# Shaping a helical minibinder against a lipocalin-like protein

The target was a lipocalin-like protein from Prolixibacteraceae, and the starting design was a 77-residue minibinder.

Target sequence: MSDTIDITGRWLFSEDFGYGTDSGYVDLEQKGSRLSGTLQFAEQIEGEETFIVRQEIYGTVTGRIVSMKSKSCEILFNNQDITYELDSWKGKITDEGKITGNSIDDEGTTGRFVMERVNVQTSRSSDDISFGIN

Starting design: QDKEEQKEEYKRNLEELFDKLDFVYDMMKIVKEKAKKGEISPEEAKNIMKNLEKLFKQITKQISKLIKKRKKQLEEQ

Backbone model:
């Protein structure tokens, strides 16, 4: 296996932390072993309205091990000025090309996440950095 | 509709809705900046923001419905 697998591109993101879920996508850019990107998801918690979180993330890829941390977060259209907690994710690139693993916050709360590439068959695949959209 | 087709449809629809949401939110930021710079009046900015906020809420509802539909599909597997 090579030292680094390139995971640049857009990934469907899902996370389950028991009493709620996150569903969205993450855009990753990889340079060597370093990752940066934007994670956006809708969070659904029992008895609450769905809200949208956007996070700037950074991390690393070593072999098949993927680590990501949130650098900043924002609840979109948030009139209440609520700060969303920063998380970290650690996962593994599977043989099927998914990224799966766990999230953890500062209080030790964990979740399970899965990432899958979005629409890799088109000319606009995750590896194609073009402004021309067909 | 088979399971792979349902998943690919979900991915496509979710991506499209989040792209629309991002566009609307970015337009909100632009309107706020233009008002700050005096490029549009406060009244013009207020009217535009009202429409953008309505659209943002509509798209968020569509995202929520799509995710709930997907959860039901997965429960059937």
């Amino acid at each position: 296996m090579s030292d680094t697998i390139d995971i640049t591109g857009r990934w469907l993101f899902s996370e389950d932390f028991g009493y709620g879920t996150d569903s969205g996508y993450v855009d990753l850019e990889q340079k060597g072993s370093r990752l940066s990107g934007t994670l956006q998801f809708a969070e659904q918690i029992e008895g609450e309205e769905t809200f949208i979180v956007r996070q700037e993330i950074y991390g690393t890829v070593t072999g098949r091990i993927v680590s990501m941390k949130s650098k900043s977060c924002e609840i979109l259209f948030n009139n209440q000025d609520i700060t969303y907690e920063l998380d970290s994710w650690k996962g593994k690139i599977t043989d099927e090309g998914k990224i799966t693993g766990n999230s953890i916050d500062d209080e030790g709360t964990t979740g399970r996440f899965v990432m899958e590439r979005v629409n890799v068959q088109t000319s606009r695949s995750s590896d194609d950095i073009s402004f021309g959209i067909n | 509709q088979d399971k792979e087709e349902q998943k690919e449809e979900y991915k496509r629809n979710l991506e499209e809705l989040f792209d629309k949401l991002d566009f609307v939110y970015d337009m909100m930021k632009i309107v706020k900046e233009k008002a700050k710079k005096g490029e549009i009046s406060p009244e013009e900015a207020k009217n535009i923001m009202k429409n953008l906020e309505k659209l943002f809420k509509q798209i968020t509802k569509q995202i929520s419905k799509l995710i709930k539909k997907r959860k039901k599909q997965l429960e059937e597997q």

The binder laid two helices across the target's strands and adjoining loops. On helix 1, Phe18 rested among target Gly24, Tyr25, Gln40, Phe41, Ala42 and Ile52, flanked by salt bridges to target Arg10, Arg54 and Glu116. Helix 2 ran from the target's Leu76 and Phe77 past Ile52 and Thr50 to Gln44 and Thr21.

All structures and effects described here came from computation, with no experimental measurement. Each mutant was built from and compared with the template, meaning the best design so far.

## 1. K11E

K11E, in helix 1, was predicted to be severely damaging. Lys11 had touched target Leu12, formed a salt bridge with Glu116 and hydrogen-bonded to the Arg117 backbone. The mutant could not be placed reliably on the target. Putting an acid near Glu116 may have been costly in this setting.

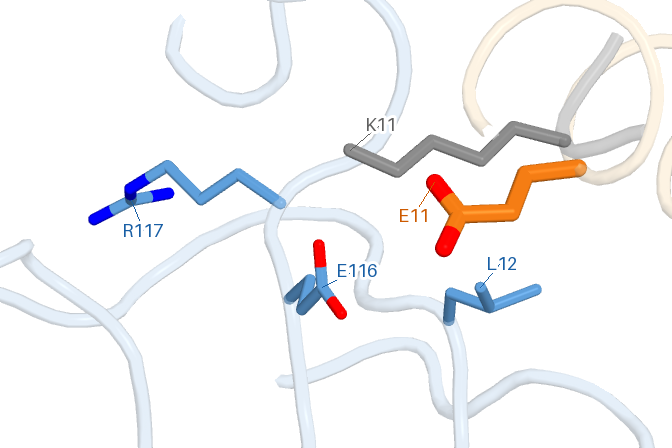
K11E overlaid on the template's pose, with the old side chain gray, the new one orange, and target Leu12, Glu116 and Arg117 blue. Each close-up shows one of several predicted models, with close polar atoms joined by dashes; some don't hold up in repeat predictions, and the text doesn't count them.

## 2. D22Y

D22Y left the modelled interaction essentially unchanged. Asp22, in helix 1, had hydrogen-bonded to target Tyr25 and Gln40 and paired with Arg54. Tyrosine instead lay against Gln40, Arg54 and Leu76, so ring packing apparently made up for the polar bonds. The template was retained.

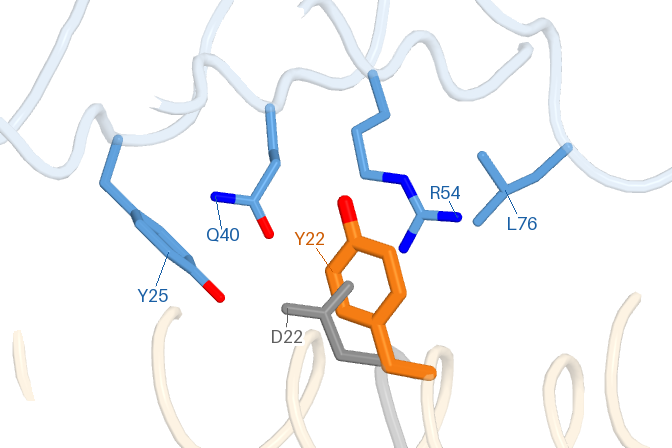
D22Y beside target Tyr25, Gln40, Arg54 and Leu76.

## 3. E53Q

The E53Q mutant scored far below the template. Glu53, in helix 2, had leaned on target Phe77. With glutamine there, the binder settled in another arrangement, where the amide bonded to the backbone of target Thr50 and Leu76 and the side chain met Thr50 and Ile52. Why so modest a change moved the binder was unclear.

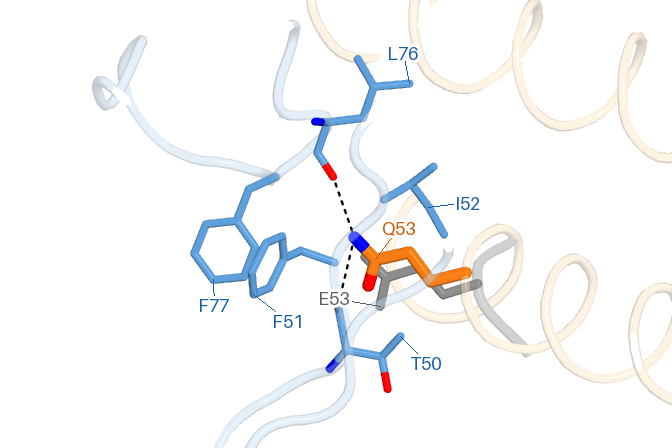
E53Q near target Thr50, Ile52, Leu76 and Phe77, with the template overlaid on the mutant's pose.

## 4. F18I+D19Q+E53V

F18I+D19Q+E53V was computed to be highly unfavorable. It removed Phe18's ring from the target's strands, Asp19's salt bridge to target Arg10, and the glutamate that had touched target Phe77. No dependable docking emerged, and the blame could not be divided among the changes.

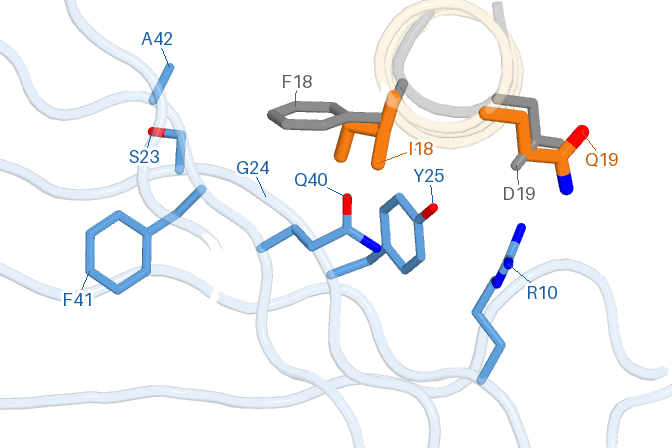
F18I and D19Q overlaid on the template's pose, near target Arg10, Tyr25, Gln40 and Phe41.

## 5. F18L

With F18L alone, the modelled interaction became far weaker. Phe18 had covered the target from Gly24 and Tyr25 across to Ile52, whereas the leucine mutant found no convincing position. Leucine is hydrophobic but smaller and branched. Together with the isoleucine mutant, this suggested that the patch needed a broad, flat ring.

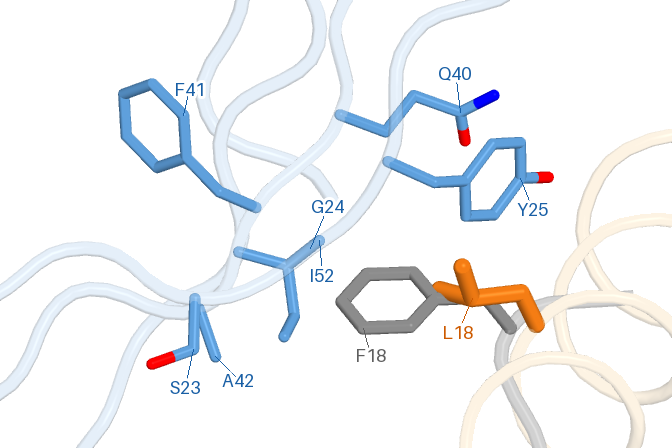
F18L overlaid on the template's pose, among target Gly24, Tyr25, Gln40, Phe41, Ala42 and Ile52.

## 6. L21Y

L21Y was predicted to do substantial damage. Leu21, in helix 1, had rested on target Ile52. Tyrosine kept that contact and reached Leu76, but binder Phe18 lost touch with target Ala42, and binder Lys29 no longer sat near the like-charged target Arg54. The larger, partly polar side chain may have disturbed the helix's seating.

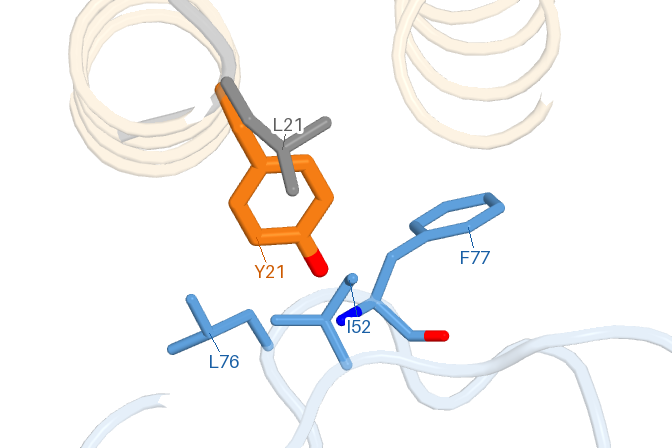
L21Y beside target Ile52, Leu76 and Phe77.

## 7. D22E+S64R+I67V

D22E+S64R+I67V scored well below the template. Glu22 preserved the links to target Gln40 and Arg54 but not Tyr25. In helix 2, Arg64 kept serine's hydrogen bond to target Thr50 and added one to the Glu48 backbone, but only pressed against Gln44 where serine had bonded. Val67 retained target Ser23 while losing Gln44.

Binder Lys71 also lost its bond to Gln44, and Thr60 left target Ile52. Loosening around Gln44 was a plausible cause, though no change was isolated.

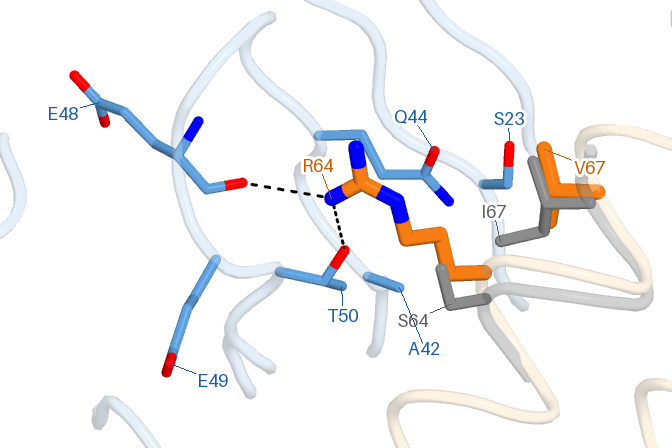
S64R and I67V near target Ser23, Gln44, Glu48 and Thr50.

## 8. E53F

E53F made the modelled interaction much weaker. The binder again shifted, and Phe53 met target Thr50, Phe51 and Ile52 instead of glutamate's partner, Phe77. Every mutant lacking Glu53 had now moved or lost its docking, hinting that the acid favored the original placement, although it formed no salt bridge with the target.

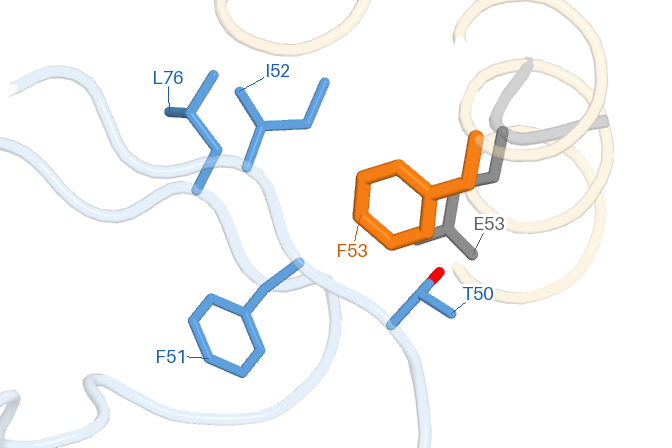
E53F near target Thr50, Phe51 and Ile52, with the template overlaid on the mutant's pose.

## 9. F56M

F56M was predicted to be tolerated, with no clear gain, and was not adopted. In helix 2, methionine covered target Leu76 and Phe77 as phenylalanine had, while binder Leu21 also reached Leu76. This loop seemed content with a flexible hydrophobic chain in place of a ring.

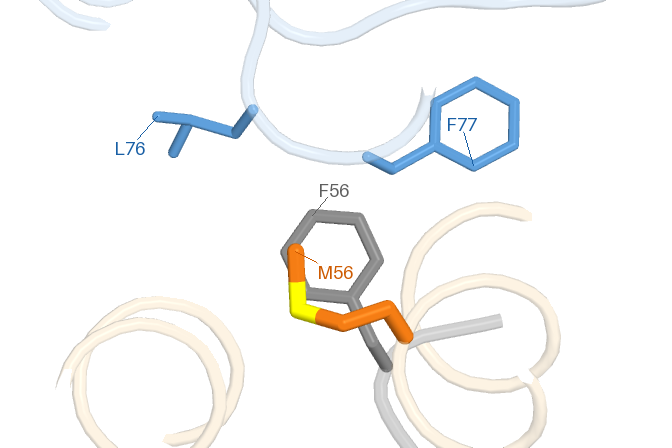
F56M beside target Leu76 and Phe77.

## 10. E15F

With E15F, the modelled interaction grew stronger. Glu15, in helix 1, had formed a salt bridge with target Arg10. Phenylalanine stayed against Arg10 and extended to Leu12, Tyr25 and Val118, although binder Phe18 lost target Ala42. Burying this largely nonpolar patch probably outweighed the ion pair, which had to compete with water. This mutant became the template.

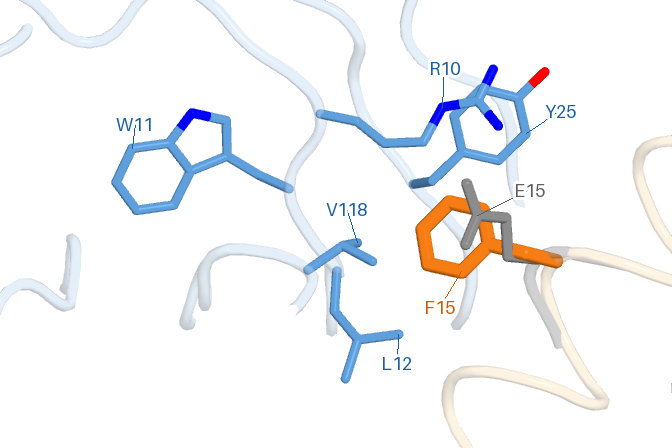
E15F among target Arg10, Leu12, Tyr25 and Val118.

## 11. K11E+L14F+T60V

K11E+L14F+T60V scored above the template and replaced it. Glu11 kept target Leu12 and exchanged lysine's backbone bond at Arg117 for backbone bonds at Asn119 and Val120, nestling along the Val118–Val120 loop. Nearby, Phe14 added target Tyr25 to leucine's Gly24 contact. In helix 2, Val60 touched target Thr50 and Ile52 as threonine had, without the hydroxyl.

Binder Lys7 now bonded to the target's Arg117 backbone and left the like-charged Lys98, while binder Glu8 and Arg12 met target Val120. Binder Phe18 lost target Gly24, and Asp19 lost its salt bridge to Arg10.

No single change could be credited. K11E had been damaging alone, but in this template Lys11 already lacked its salt bridge to target Glu116, so context may explain the contrast.

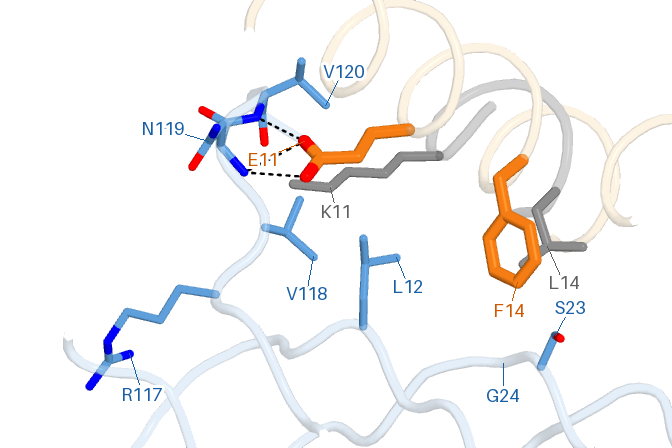
K11E and L14F near target Leu12, Gly24, Arg117, Val118, Asn119 and Val120.

## 12. K7A+Y25L+K68L

K7A+Y25L+K68L was computed to be strongly unfavorable. Ala7 gave up the backbone bond to target Arg117. Binder Tyr25, in helix 1, had hydrogen-bonded to target Glu74 and lain against Glu74, Leu76 and Phe77, whereas leucine kept only Leu76. Position 68, in helix 2, merely grazed target Gln44 either way.

Binder Tyr10 lost target Leu12, and Glu11 and Arg12 lost Val120. New contacts from binder Phe14 to Leu12 and Phe56 to Ile52 apparently did not compensate. The changes at 7 and 25 were the likelier causes.

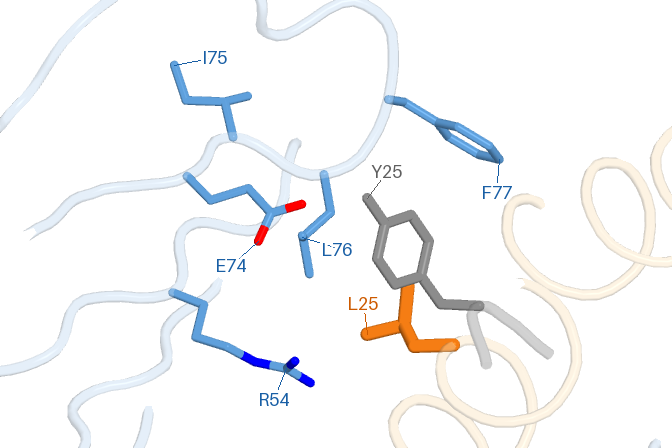
Y25L near target Glu74, Leu76 and Phe77.

## 13. F23K

F23K scored about level with the template, which stayed in place. Phe23, in helix 1, had touched Phe131 near the target's C-terminus, while lysine only brushed Ile129. Binder Lys71 also eased away from target Thr21. The aromatic contact with Phe131 therefore seemed to contribute little.

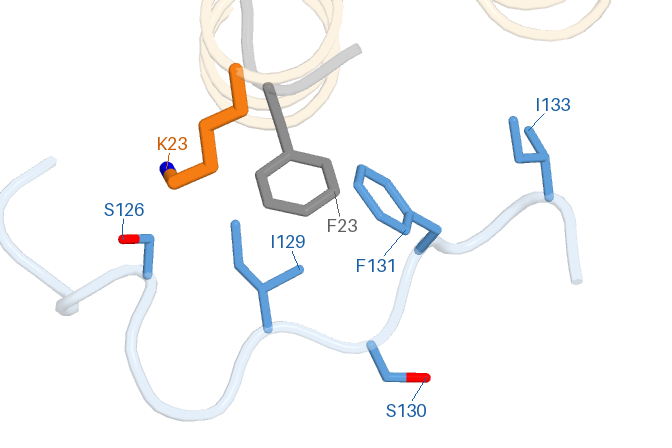
F23K near target Ile129 and Phe131.

## 14. K7Y+F23L+K71S

The modelled interaction weakened with K7Y+F23L+K71S. Tyr7 traded the target's Arg117 backbone for a hydrogen bond to Glu116 and contact with Leu12. Leu23 lost target Phe131, and Ser71, in helix 2, fell short of lysine's hydrogen-bond partners, target Thr21 and Gln44. Binder Phe14 gained target Leu12 and Ser23, while Arg12 lost Val120. Given the neutral F23K result, the lost lysines were the stronger suspects.

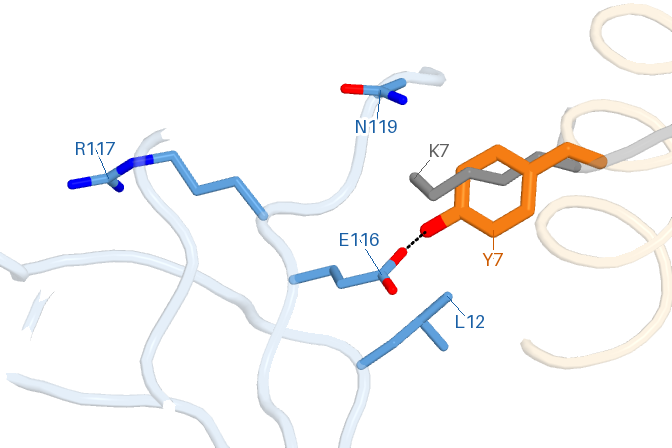
K7Y near target Leu12, Glu116 and Arg117.

## 15. E39T+K65A+L66V

E39T+K65A+L66V was computed to be neutral and was not carried forward. Position 39, in the binder's loop, and positions 65 and 66, in helix 2, made no lasting target contact before or after. Elsewhere, binder Phe14 lost target Tyr25, Ser64 its bond to Gln44, and Lys71 its packing against Thr21, without evident cost.

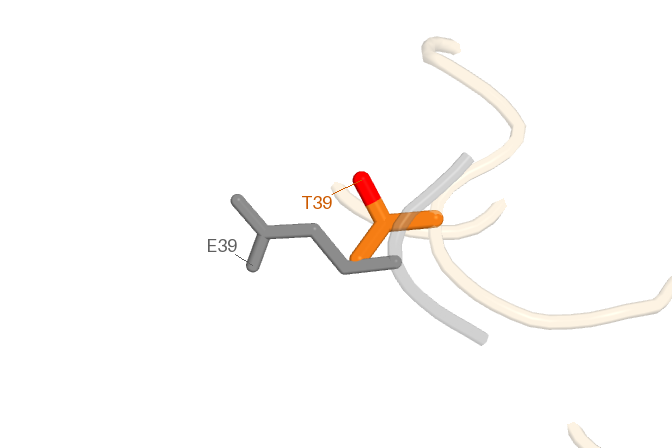
E39T, with no target residue close enough to be drawn.

## 16. D22N

D22N was predicted to be tolerated, leaving the template as it was. Asp22 had bonded to target Gln40 and paired with Arg54. Asparagine hydrogen-bonded to both, and to target Tyr25. As with tyrosine earlier, the negative charge appeared dispensable when other contacts replaced it.

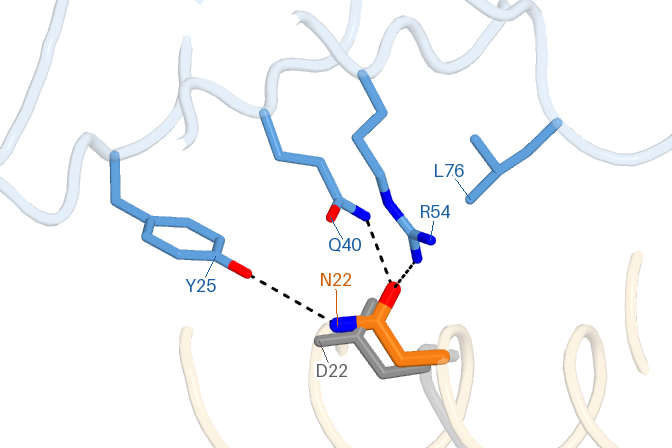
D22N beside target Tyr25, Gln40 and Arg54.

## 17. R12Y

R12Y made no appreciable difference to the modelled interaction and was set aside. Arg12, in helix 1, had rested against target Val120, which tyrosine only skimmed. That contact was probably peripheral.

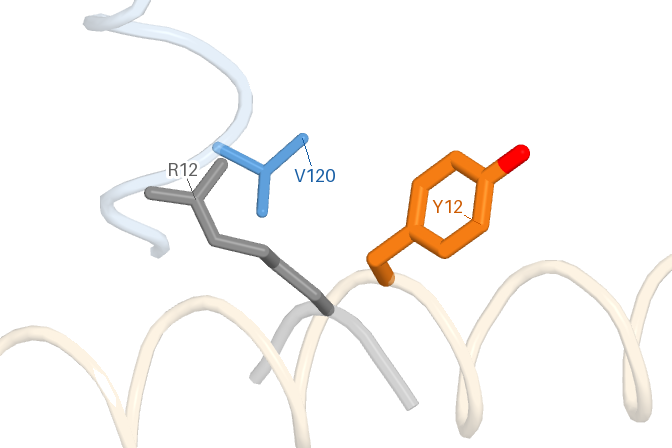
R12Y beside target Val120.

## 18. L21Q+F23M+Y25I

L21Q+F23M+Y25I scored below the template. Gln21 kept target Ile52 and added a hydrogen bond to Gln40, while Met23 lost target Phe131. Ile25, like leucine before it, held only target Leu76, giving up Glu74 and Phe77. That recurring loss pointed toward binder Tyr25, though a polar Gln21 beside target Ile52 might also have contributed.

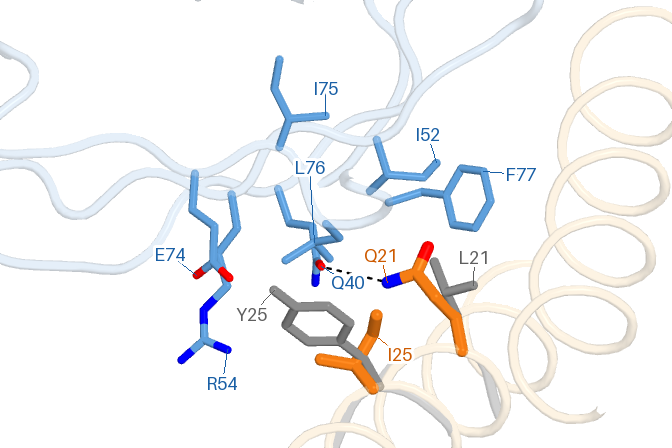
Y25I and L21Q near target Gln40, Ile52, Glu74, Leu76 and Phe77.

## What the predictions favored

The best design came from mutant 11 and carried K11E+L14F+E15F+T60V. It scored far above the starting design, with a confidently predicted interface.

Final design: QDKEEQKEEYERNFFELFDKLDFVYDMMKIVKEKAKKGEISPEEAKNIMKNLEKLFKQIVKQISKLIKKRKKQLEEQ

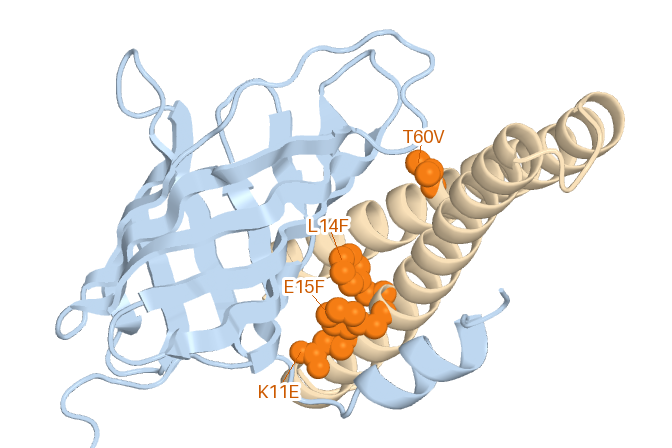
The final complex, with the target pale blue, the binder pale orange and the side chains that differ from the start as orange spheres.

The predictions favored aromatic coverage of the target's strands by helix 1. The clearest cases were binder Phe18, over target Tyr25, Gln40, Phe41 and Ile52, and binder Phe15, over target Arg10, Leu12, Tyr25 and Val118. Phe14, Val60 and a Glu11 bonded to the target's loop backbone were favored as a group on the Phe15 background.

They also favored keeping leucine at binder position 21 and glutamate at 53. Combined changes gave more tentative support for binder Tyr25 against target Glu74, Lys7 by the target's Arg117 backbone, and Ser64, Ile67 and Lys71 around target Gln44. Position 22 accepted aspartate, asparagine or tyrosine, position 56 accepted phenylalanine or methionine, and positions 12, 23, 39, 65 and 66 showed some latitude.

The changes to avoid, by these predictions, were aliphatic residues at binder position 18, tyrosine at 21, replacement of Glu53, K11E alone on the starting design and, less certainly, loss of the tyrosine at 25.